Researcher: An arginine flanked by two more on a helix stands out in this target, an archaeal transcriptional regulator of the Lrp/AsnC family. The binder is an antibody Fv.

The target sequence is: MDERDWKIIELLNRNARISNIEIAKNLGISEGTVRHRIQKMLNDGVIRNFTVSLGSGALTSIILVKVRTEDSSKVLLELRRRFDEIYELSGSYDFSVRIIAQKLDQVNKAADAIRSISGVKETDTLIRLV

The starting design is: VH: EVQLVESGGGLVKPGGSLKLSCTASGFFIGYKNMSWVRQTPEKRLEWVAFISAYPGEIYYPDTVKGRFTISRDNAENTLYLQMSSLKSEDTAIYYCARVQNGAFAYWGLGTTLTVSS VL: DIQMTQSPSSLSASLGGRVTITCKASQDNTYFVAWYQHKPGKGPRLLIHYADVLQPGIPSRFSGSGSGRDYSFSISNLEPEDVATYYCLQDYTQWSFGAGTKLELK

The predicted pose of the binder on its target:
């Protein structure tokens, strides 16, 4: 990862629909070089996904998960099977799961799924307000 | 638009090997949960392989464990199923599927494997 | 592994009618059930997840219900396009499908 790669990430973070040509203009390099660098960052796992930032009208939730220490790896594997967006955390909770749903009932069902995993001690469901 | 296109099916003798491919478009395959699911001639659906988005944890049912290997190539946006020691009961239509919220939400059209002497 | 016992194995019904298909899990499945429609030459289509949550773009004449071990799927106002094989799926522990129900019109 060099300075050009970080500048590419900054531009994509502001607008994931920015064209490679526009990135190339900003950096003073060829479009082919931009395309190659982005593909390499995807292959290396530096860029995991291109996504959207949803406004306050979307039902978005974060479910915090606390597990028995000895079950942490087992629970993480089961969370990864069921959910796409999981973070390992430092602090009082061990994982977070980000959910985008059409209805609150879907968030409740996801929370129930997480609580049903052997080794989960507690969950805390946070609903995005704004 | 999410699309999954399987290829590589064919006729194989018992004990043989075959590799299936699934090319994805509309998303990056390396960061999604992916699976292979097959339909037998008796019209039964069976899950046969799973690979998670991160760090790429892999599961198989006992019926294929040790014989089938799921893998992906992020540069080619392609999922693979390497099959060996094939048996007549492996005859099926093989589907590539993207797993979302634990369910098989997106499917390809399938590719047919026939294992026959 | 959780086994899904799906019944009936086949159904015949009239246009505009209603059918119901059931799946019984071998143990408490806490509503982690999906329902699929499968037509020859196509991939299966996810209709319902979490026992009763209709997927985007699926007509409301499809419905699901149940909890614990007992789950039901219904189609009302049957149309010719509903001729298909229908499967339940449990996704609570790994994945297992019911044996399928072939729906035909009279």
């Amino acid at each position: 990862m060099d300075e050009r790669d970080w500048k590419i990430i900054e531009l994509l973070n502001r607008n994931a629909r920015i064209s490679n040509i526009e990135i190339a203009k900003n950096l003073g390099i060829s479009e082919g070089t931009v395309r190659h660098r982005i593909q390499k960052m995807l292959n290396d796992g530096v860029i995991r996904n291109f996504t959207v930032s949803l406004g306050s009208g979307a039902l978005t939730s974060i479910i915090l998960v606390k597990v028995r220490t000895e079950d942490s790896s087992k629970v993480l594997l089961e969370l990864r099977r069921r959910f796409d967006e999981i973070y390992e955390l430092s602090g009082s909770y061990d994982f977070s799961v980000r959910i985008i749903a059409q209805k609150l009932d879907q968030v409740n069902k996801a929370a129930d799924a997480i609580r049903s995993i052997s080794g989960v001690k507690e969950t805390d469901t946070l609903i995005r307000l704004v | 638009e999410v699309q999954l296109v399987e290829s590589g099916g064919g006729l194989v003798k018992p004990g043989g090997s075959l590799k299936l491919s699934c090319t994805a478009s509309g998303f990056f395959i390396g960061y999604k949960n992916m699976s292979w699911v097959r339909q037998t001639p008796e019209k039964r659906l069976e899950w046969v392989a799973f690979i998670s988005a991160y760090p790429g944890e892999i599961y198989y049912p006992d019926t294929v464990k040790g014989r089938f290997t799921i893998s992906r190539d992020n540069a080619e946006n392609t999922l693979y199923l390497q099959m060996s020691s094939l048996k007549s009961e492996d005859t099926a239509i093989y589907y590539c599927a993207r797993v979302q919220n634990g369910a098989f939400a997106y499917w390809g059209l399938g590719t047919t494997l026939t294992v026959s002497s | 592994d959780i086994q899904m016992t799906q019944s009936p194995s086949s159904l015949s019904a009239s246009l505009g009618g209603r059918v119901t298909i059931t799946c019984k899990a071998s143990q408490d499945n806490t509503y982690f059930v999906a329902w699929y429609q499968h037509k020859p030459g196509k991939g299966p289509r996810l209709l319902i997840h979490y026992a009763d949550v209709l997927q985007p773009g699926i007509p409301s004449r499809f419905s699901g219900s149940g909890s614990g071990r007992d789950y039901s799927f219904s189609i009302s106002n049957l149309e010719p396009e509903d001729v298909a094989t229908y499967y339940c799926l449990q996704d609570y522990t790994q994945w297992s499908f019911g044996a399928g129900t072939k729906l035909e019109l009279k």

Modeller: All structures here are predicted, and effects on binding are computed from them, not measured. Binder residues carry HC or LC for heavy or light chain, numbered sequentially along each chain. Residues without a prefix are the target's.

Researcher: The start is our working design, and it has no reliable placement, so its contacts are unknown. If it acquires HC K32L/G102E and LC Y92K, which way does binding move?

Modeller: Downward, the prediction says. The variant has no dependable pose to explain why, and the edits are dropped.

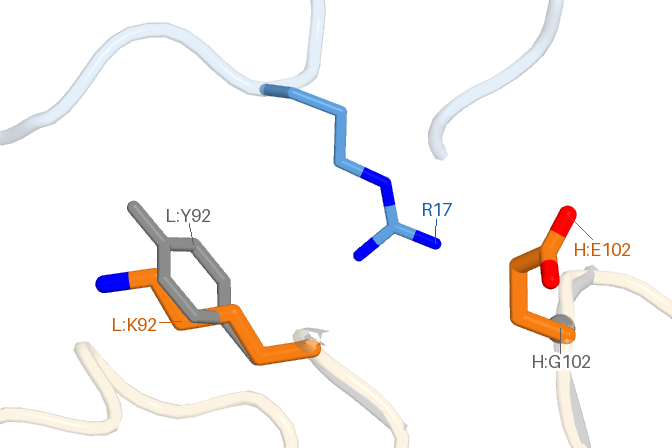
LC Y92K and HC G102E are shown near target R17, the old binder laid onto the new pose, with old side chains gray, new ones orange and target residues blue. Here and below, any dashes link polar atoms that lie close in one sampled model; some don't hold up in repeat predictions, and the text doesn't count them.

Researcher: Do HC Y54G and LC Y50M disrupt association with the target?

Modeller: No, predicted association is about the same. Removing these aromatic rings from the second loop of each chain leaves the placement unresolved, and neither edit is kept.

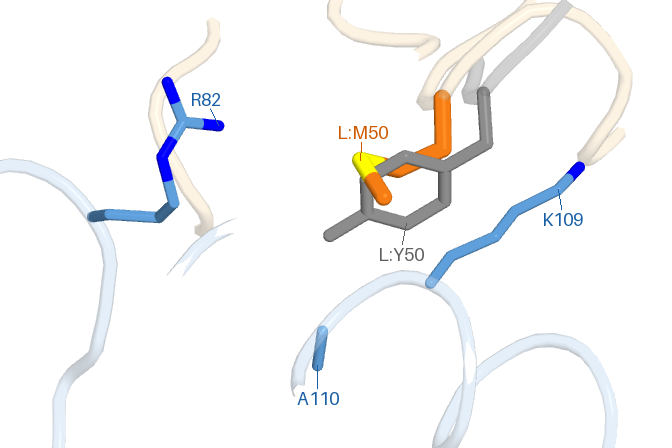
LC Y50M is shown with target R82, K109 and A110.

Researcher: Characterise the outcome of LC Y31N/D91A/T93D.

Modeller: Essentially unchanged binding is predicted. The edits remove a ring from CDR-L1 and move a negative charge along CDR-L3, but no trustworthy contacts emerge. We stay with the start.

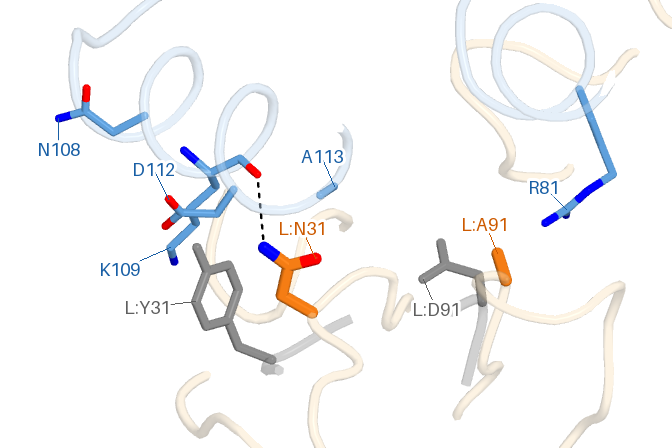
LC Y31N/D91A is shown with target R81, N108, K109, D112 and A113.

Researcher: How do HC Y31F/N33R and LC Y92F change affinity?

Modeller: They probably leave it about level, by the computation. With two hydroxyls gone and a positive charge added, the docking is still uncertain, and the edits are set aside.

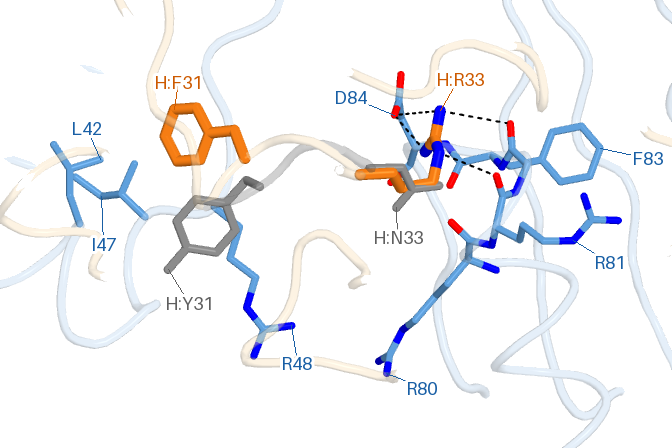
HC Y31F/N33R is shown with target L42, R48 and R80 through D84.

Researcher: What consequence do HC F28Y/G102D and LC Y50F have?

Modeller: Modelled binding becomes weaker, so they are discarded. An acid might seem suited to an arginine-rich helix, but there is no credible pose to show such a pairing.

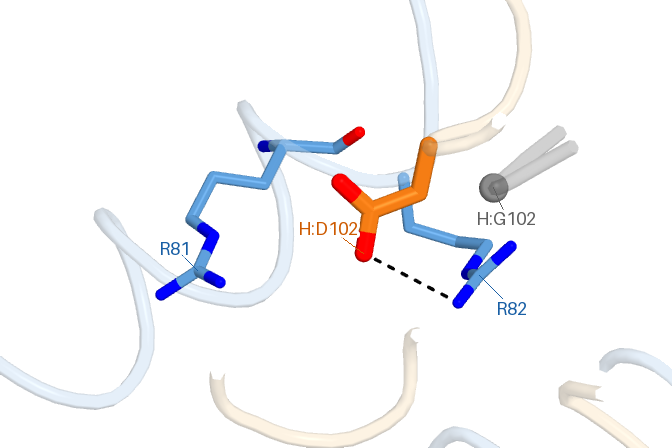
HC G102D is shown with target R81 and R82.

Researcher: If the variant with HC Y31E/Y54R and LC Y31D were made, would it lose grip?

Modeller: Yes, its grip is expected to loosen, and the start stands. Trading three tyrosines for charged residues may sacrifice packing surface, though the placement is too uncertain to confirm that.

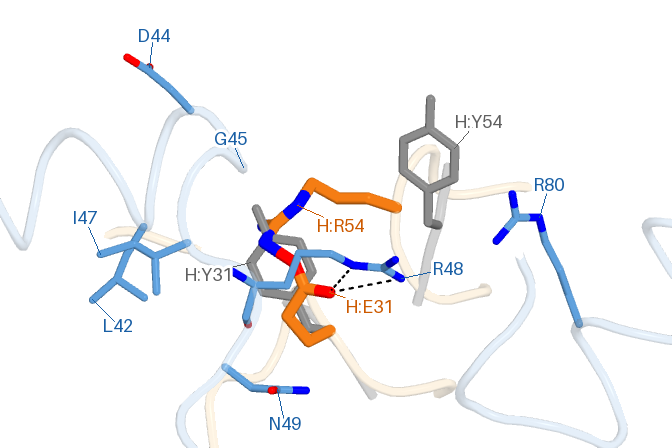
HC Y31E/Y54R is shown with target D44, G45, R48, N49 and R80.

Researcher: Suppose the working design acquires HC Y31F/Y54A/G102D. Where does binding go?

Modeller: Most likely down, according to the model. Again there are no firm contacts to interpret, and nothing is carried forward.

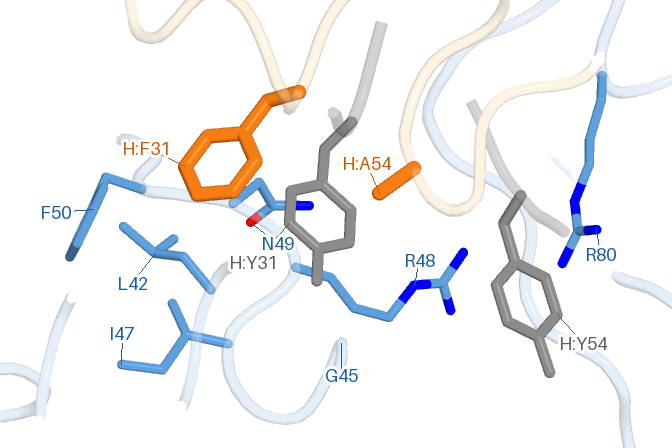
HC Y31F/Y54A is shown with target L42, R48, N49, F50 and R80.

Researcher: Do HC G102K and LC Y31H disrupt association?

Modeller: Yes, predicted association suffers, the pose stays unsettled, and both are dropped. Every trial replacing HC G102 has fared worse, with either charge. CDR-H3 may need glycine's small size or flexibility there, although other edits accompany each replacement.

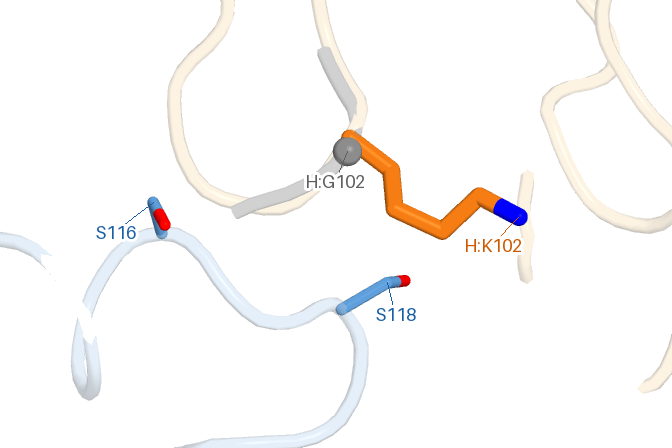
HC G102K is shown with target S116 and S118, the old binder laid onto the new pose.

Researcher: How would you characterise HC Y54R/P55V with LC Q94L?

Modeller: Computed binding is roughly unchanged, so the start remains the working design. Contacts can now be read, however: HC V55 rests on R80, and the LC L94 backbone hydrogen-bonds to R81. HC R54 lies against R48, where repulsion between like charges may offset any benefit.

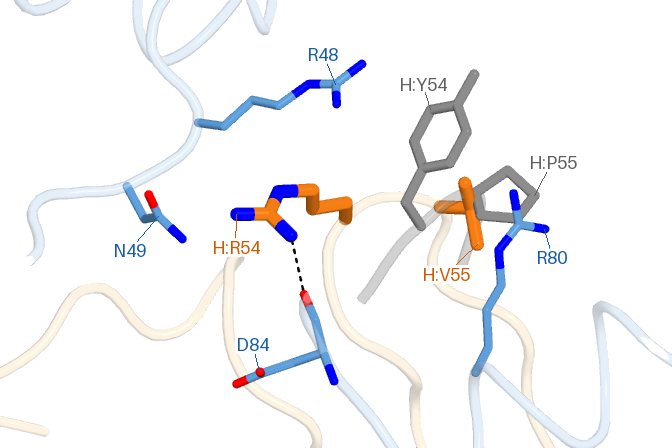
HC Y54R/P55V is shown with target R48, N49, R80 and D84.

Researcher: Neither HC E57 nor LC Y92 has a known partner in the working design. What do HC E57D and LC Y92F do to affinity?

Modeller: They are predicted to raise it, and this becomes the working design. HC D57 forms a salt bridge with R80 and lies against L77. LC F92 packs against R82, A113 and S116, while its backbone hydrogen-bonds to R81 and R82.

The shorter acid may hold its charge in a better place for R80, and phenylalanine can pack without burying a hydroxyl. Neither edit earns sole credit, and LC Y92F brings no gain in its earlier combination.

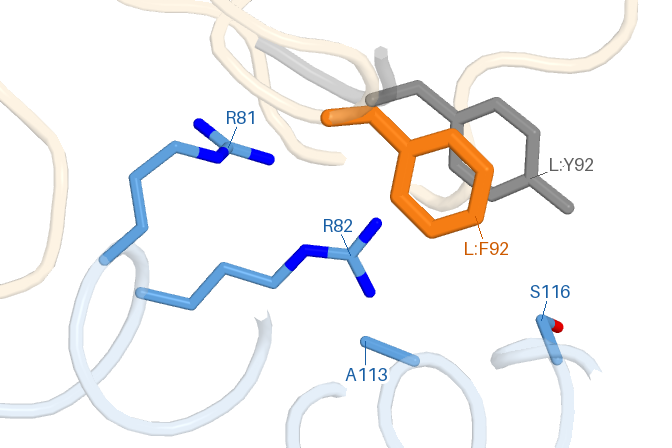
LC Y92F is shown with target R81, R82, A113 and S116.

Researcher: Now HC Y31 hydrogen-bonds to the backbones of L42 and G45 and leans on G45 and R48. HC N101 hydrogen-bonds with D84, and the LC Q94 backbone with R81. What follows from HC Y31L/N101F and LC Q94L?

Modeller: Predicted binding becomes stronger, and all three are kept. The pose shifts. HC L31 meets N49, and LC L94 retains the backbone bond to R81. HC F101 settles against F83, I99 and A110 and makes a main-chain hydrogen bond with the R82 backbone.

Elsewhere, HC K32 gains a salt bridge with D84, LC Y50 reaches K109, and LC F32 takes over S116 from LC F92. HC F28 leaves L42, and LC V53 eases off Q106. Covering a nonpolar patch with a phenyl ring plausibly helps, but too much moves to single it out.

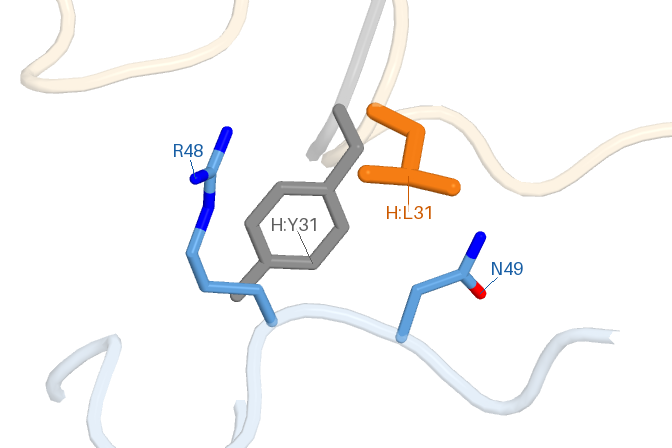
HC Y31L is shown with target R48 and N49, the old binder laid onto the new pose.

Researcher: HC Y54 rests on R48, while LC T30 has no consistent partner. Would a variant with HC Y54R and LC T30K lose grip?

Modeller: No, its modelled grip tightens, and both edits join the working design. Their own contacts hardly explain it: HC R54 sits near the like charge of R48, and LC K30 only grazes S116. The benefit may be indirect, since LC Y31 gains a hydrogen bond to the A113 backbone, LC F32 packs against R82, and the LC D91 backbone bonds to R82.

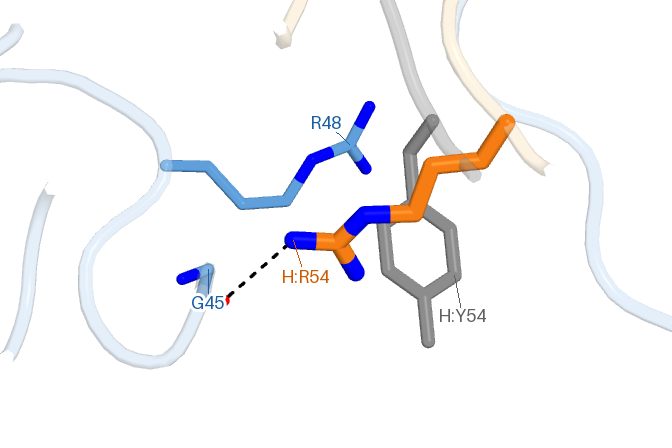
HC Y54R is shown with target G45 and R48.

Researcher: LC F32 lies against R82, A113 and S116. If the working design takes LC F32L alone, which way does binding move?

Modeller: Upward, in the prediction, so it is kept, and here the credit belongs to one edit. Yet LC L32 only brushes those same residues, and LC Y31 loses its bond to A113. The contacts do not account for the gain. Perhaps leucine relieves crowding while still providing nonpolar cover.

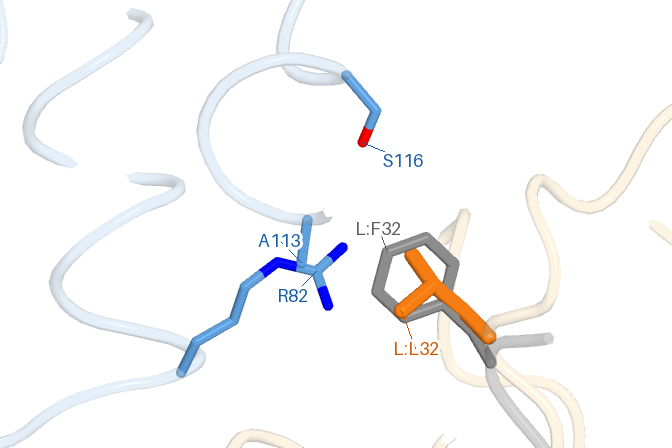
LC F32L is shown with target R82, A113 and S116.

Researcher: HC Y59 just skims L77 and R81, as LC L32 does R82, A113 and S116. Do HC Y59N and LC L32S disrupt association?

Modeller: Yes, severely in the model, and both are rejected. Neither new residue keeps a stable contact. The LC D91 backbone loses its bond to R82, although LC F92 regains S116. Lightly touching side chains may still shield or support their neighbours in a way that small polar ones cannot. The loss cannot be divided between the two edits.

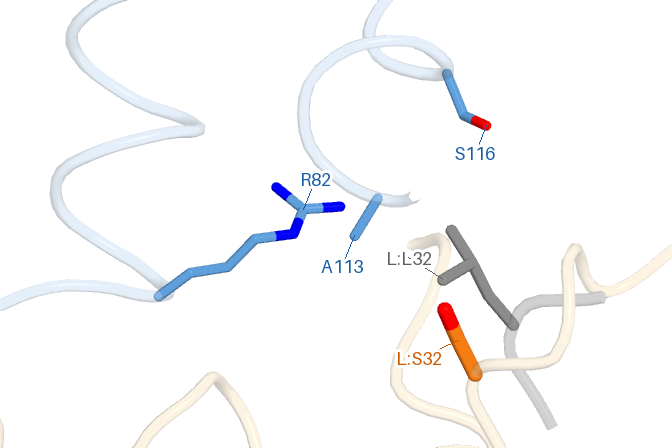
LC L32S is shown with target R82, A113 and S116.

Researcher: In the working design HC R54 now grazes G45, and the LC L54 backbone hydrogen-bonds to K103. How do HC R54K and LC L54N change affinity?

Modeller: Predicted affinity stays about where it is, and neither is adopted. HC K54 lightly touches R80 and I86, while LC N54 keeps only a glancing contact with K103. Lysine preserves the charge, and the lost bond may contribute little, though opposing effects could also cancel.

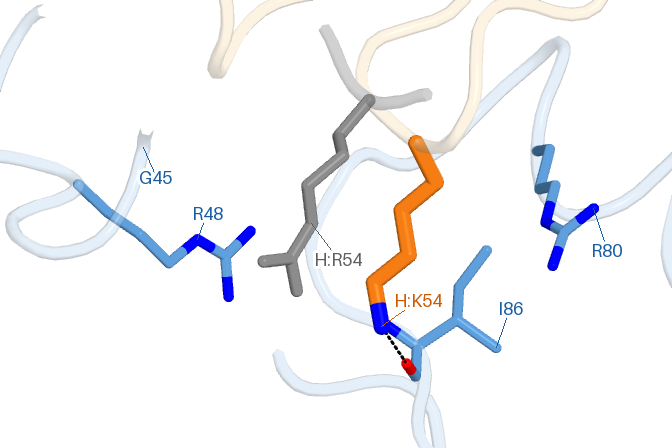
HC R54K is shown with target G45, R48, R80 and I86.

Researcher: HC P55 sits on R80, LC N29 has no regular contact, and LC V53 skims D105, Q106 and K109. What consequence do HC P55V and LC N29I/V53L have?

Modeller: Computed binding becomes stronger, and all three are kept. HC V55 still sits on R80, and LC I29 still lacks a steady partner. LC L53 now packs against D105 and Q106. LC Y50 gives up its backbone bond to K109 and its contact with A110, while LC D52 is no longer close to the like charge of D105. Leucine's longer reach and reduced repulsion between the acids could explain the gain, but no edit is isolated.

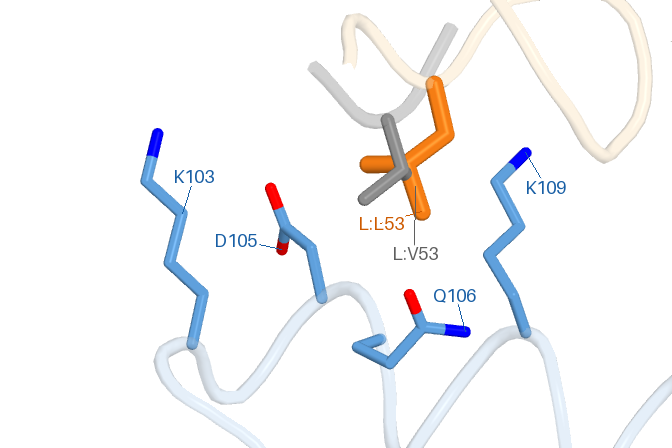
LC V53L is shown with target K103, D105, Q106 and K109.

Researcher: Which design is best overall?

Modeller: This working design, carrying HC Y31L/Y54R/P55V/E57D/N101F and LC N29I/T30K/F32L/V53L/Y92F/Q94L. It is predicted to bind far better than the start, with a confidently modelled interface.

Its sequence is: VH: EVQLVESGGGLVKPGGSLKLSCTASGFFIGLKNMSWVRQTPEKRLEWVAFISARVGDIYYPDTVKGRFTISRDNAENTLYLQMSSLKSEDTAIYYCARVQFGAFAYWGLGTTLTVSS VL: DIQMTQSPSSLSASLGGRVTITCKASQDIKYLVAWYQHKPGKGPRLLIHYADLLQPGIPSRFSGSGSGRDYSFSISNLEPEDVATYYCLQDFTLWSFGAGTKLELK

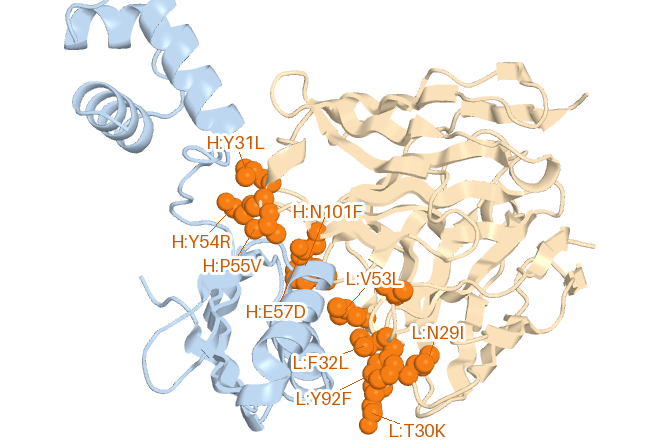
The whole final complex is shown with the target pale blue, the binder pale orange and the side chains that differ from the start as orange spheres.

Researcher: What does this target want from a binder?

Modeller: The predictions favor an interface centred on R80, R81 and R82. Acids at HC D57 and LC D91 pair with R80 and R82 respectively. The aromatic rings of HC F50 and LC W95 lie against R81, and nonpolar HC V55 against R80. Much of the recognition uses the main chain: the backbones of LC D91, LC F92, LC L94, HC F101 and HC G102 all bond to this stretch, and HC N33 bonds to its backbone.

Around that centre, they favor complementary charges, with HC K32 at D84 and LC D52 at K109. HC R54 also bonds to the D84 backbone, though its contacts vary between designs. Large hydrophobic or aromatic side chains supply the packing: HC F101 on F83, I99 and Q106, LC F92 having first docked beside R82, LC L53 on D105 and Q106, and LC Y50 on K109. At LC position 32, leucine is preferred to phenylalanine.

The predictions argue against putting a charge in place of HC G102, and against shrinking HC Y59 and LC L32 together to small polar residues, though both warnings come from combined edits.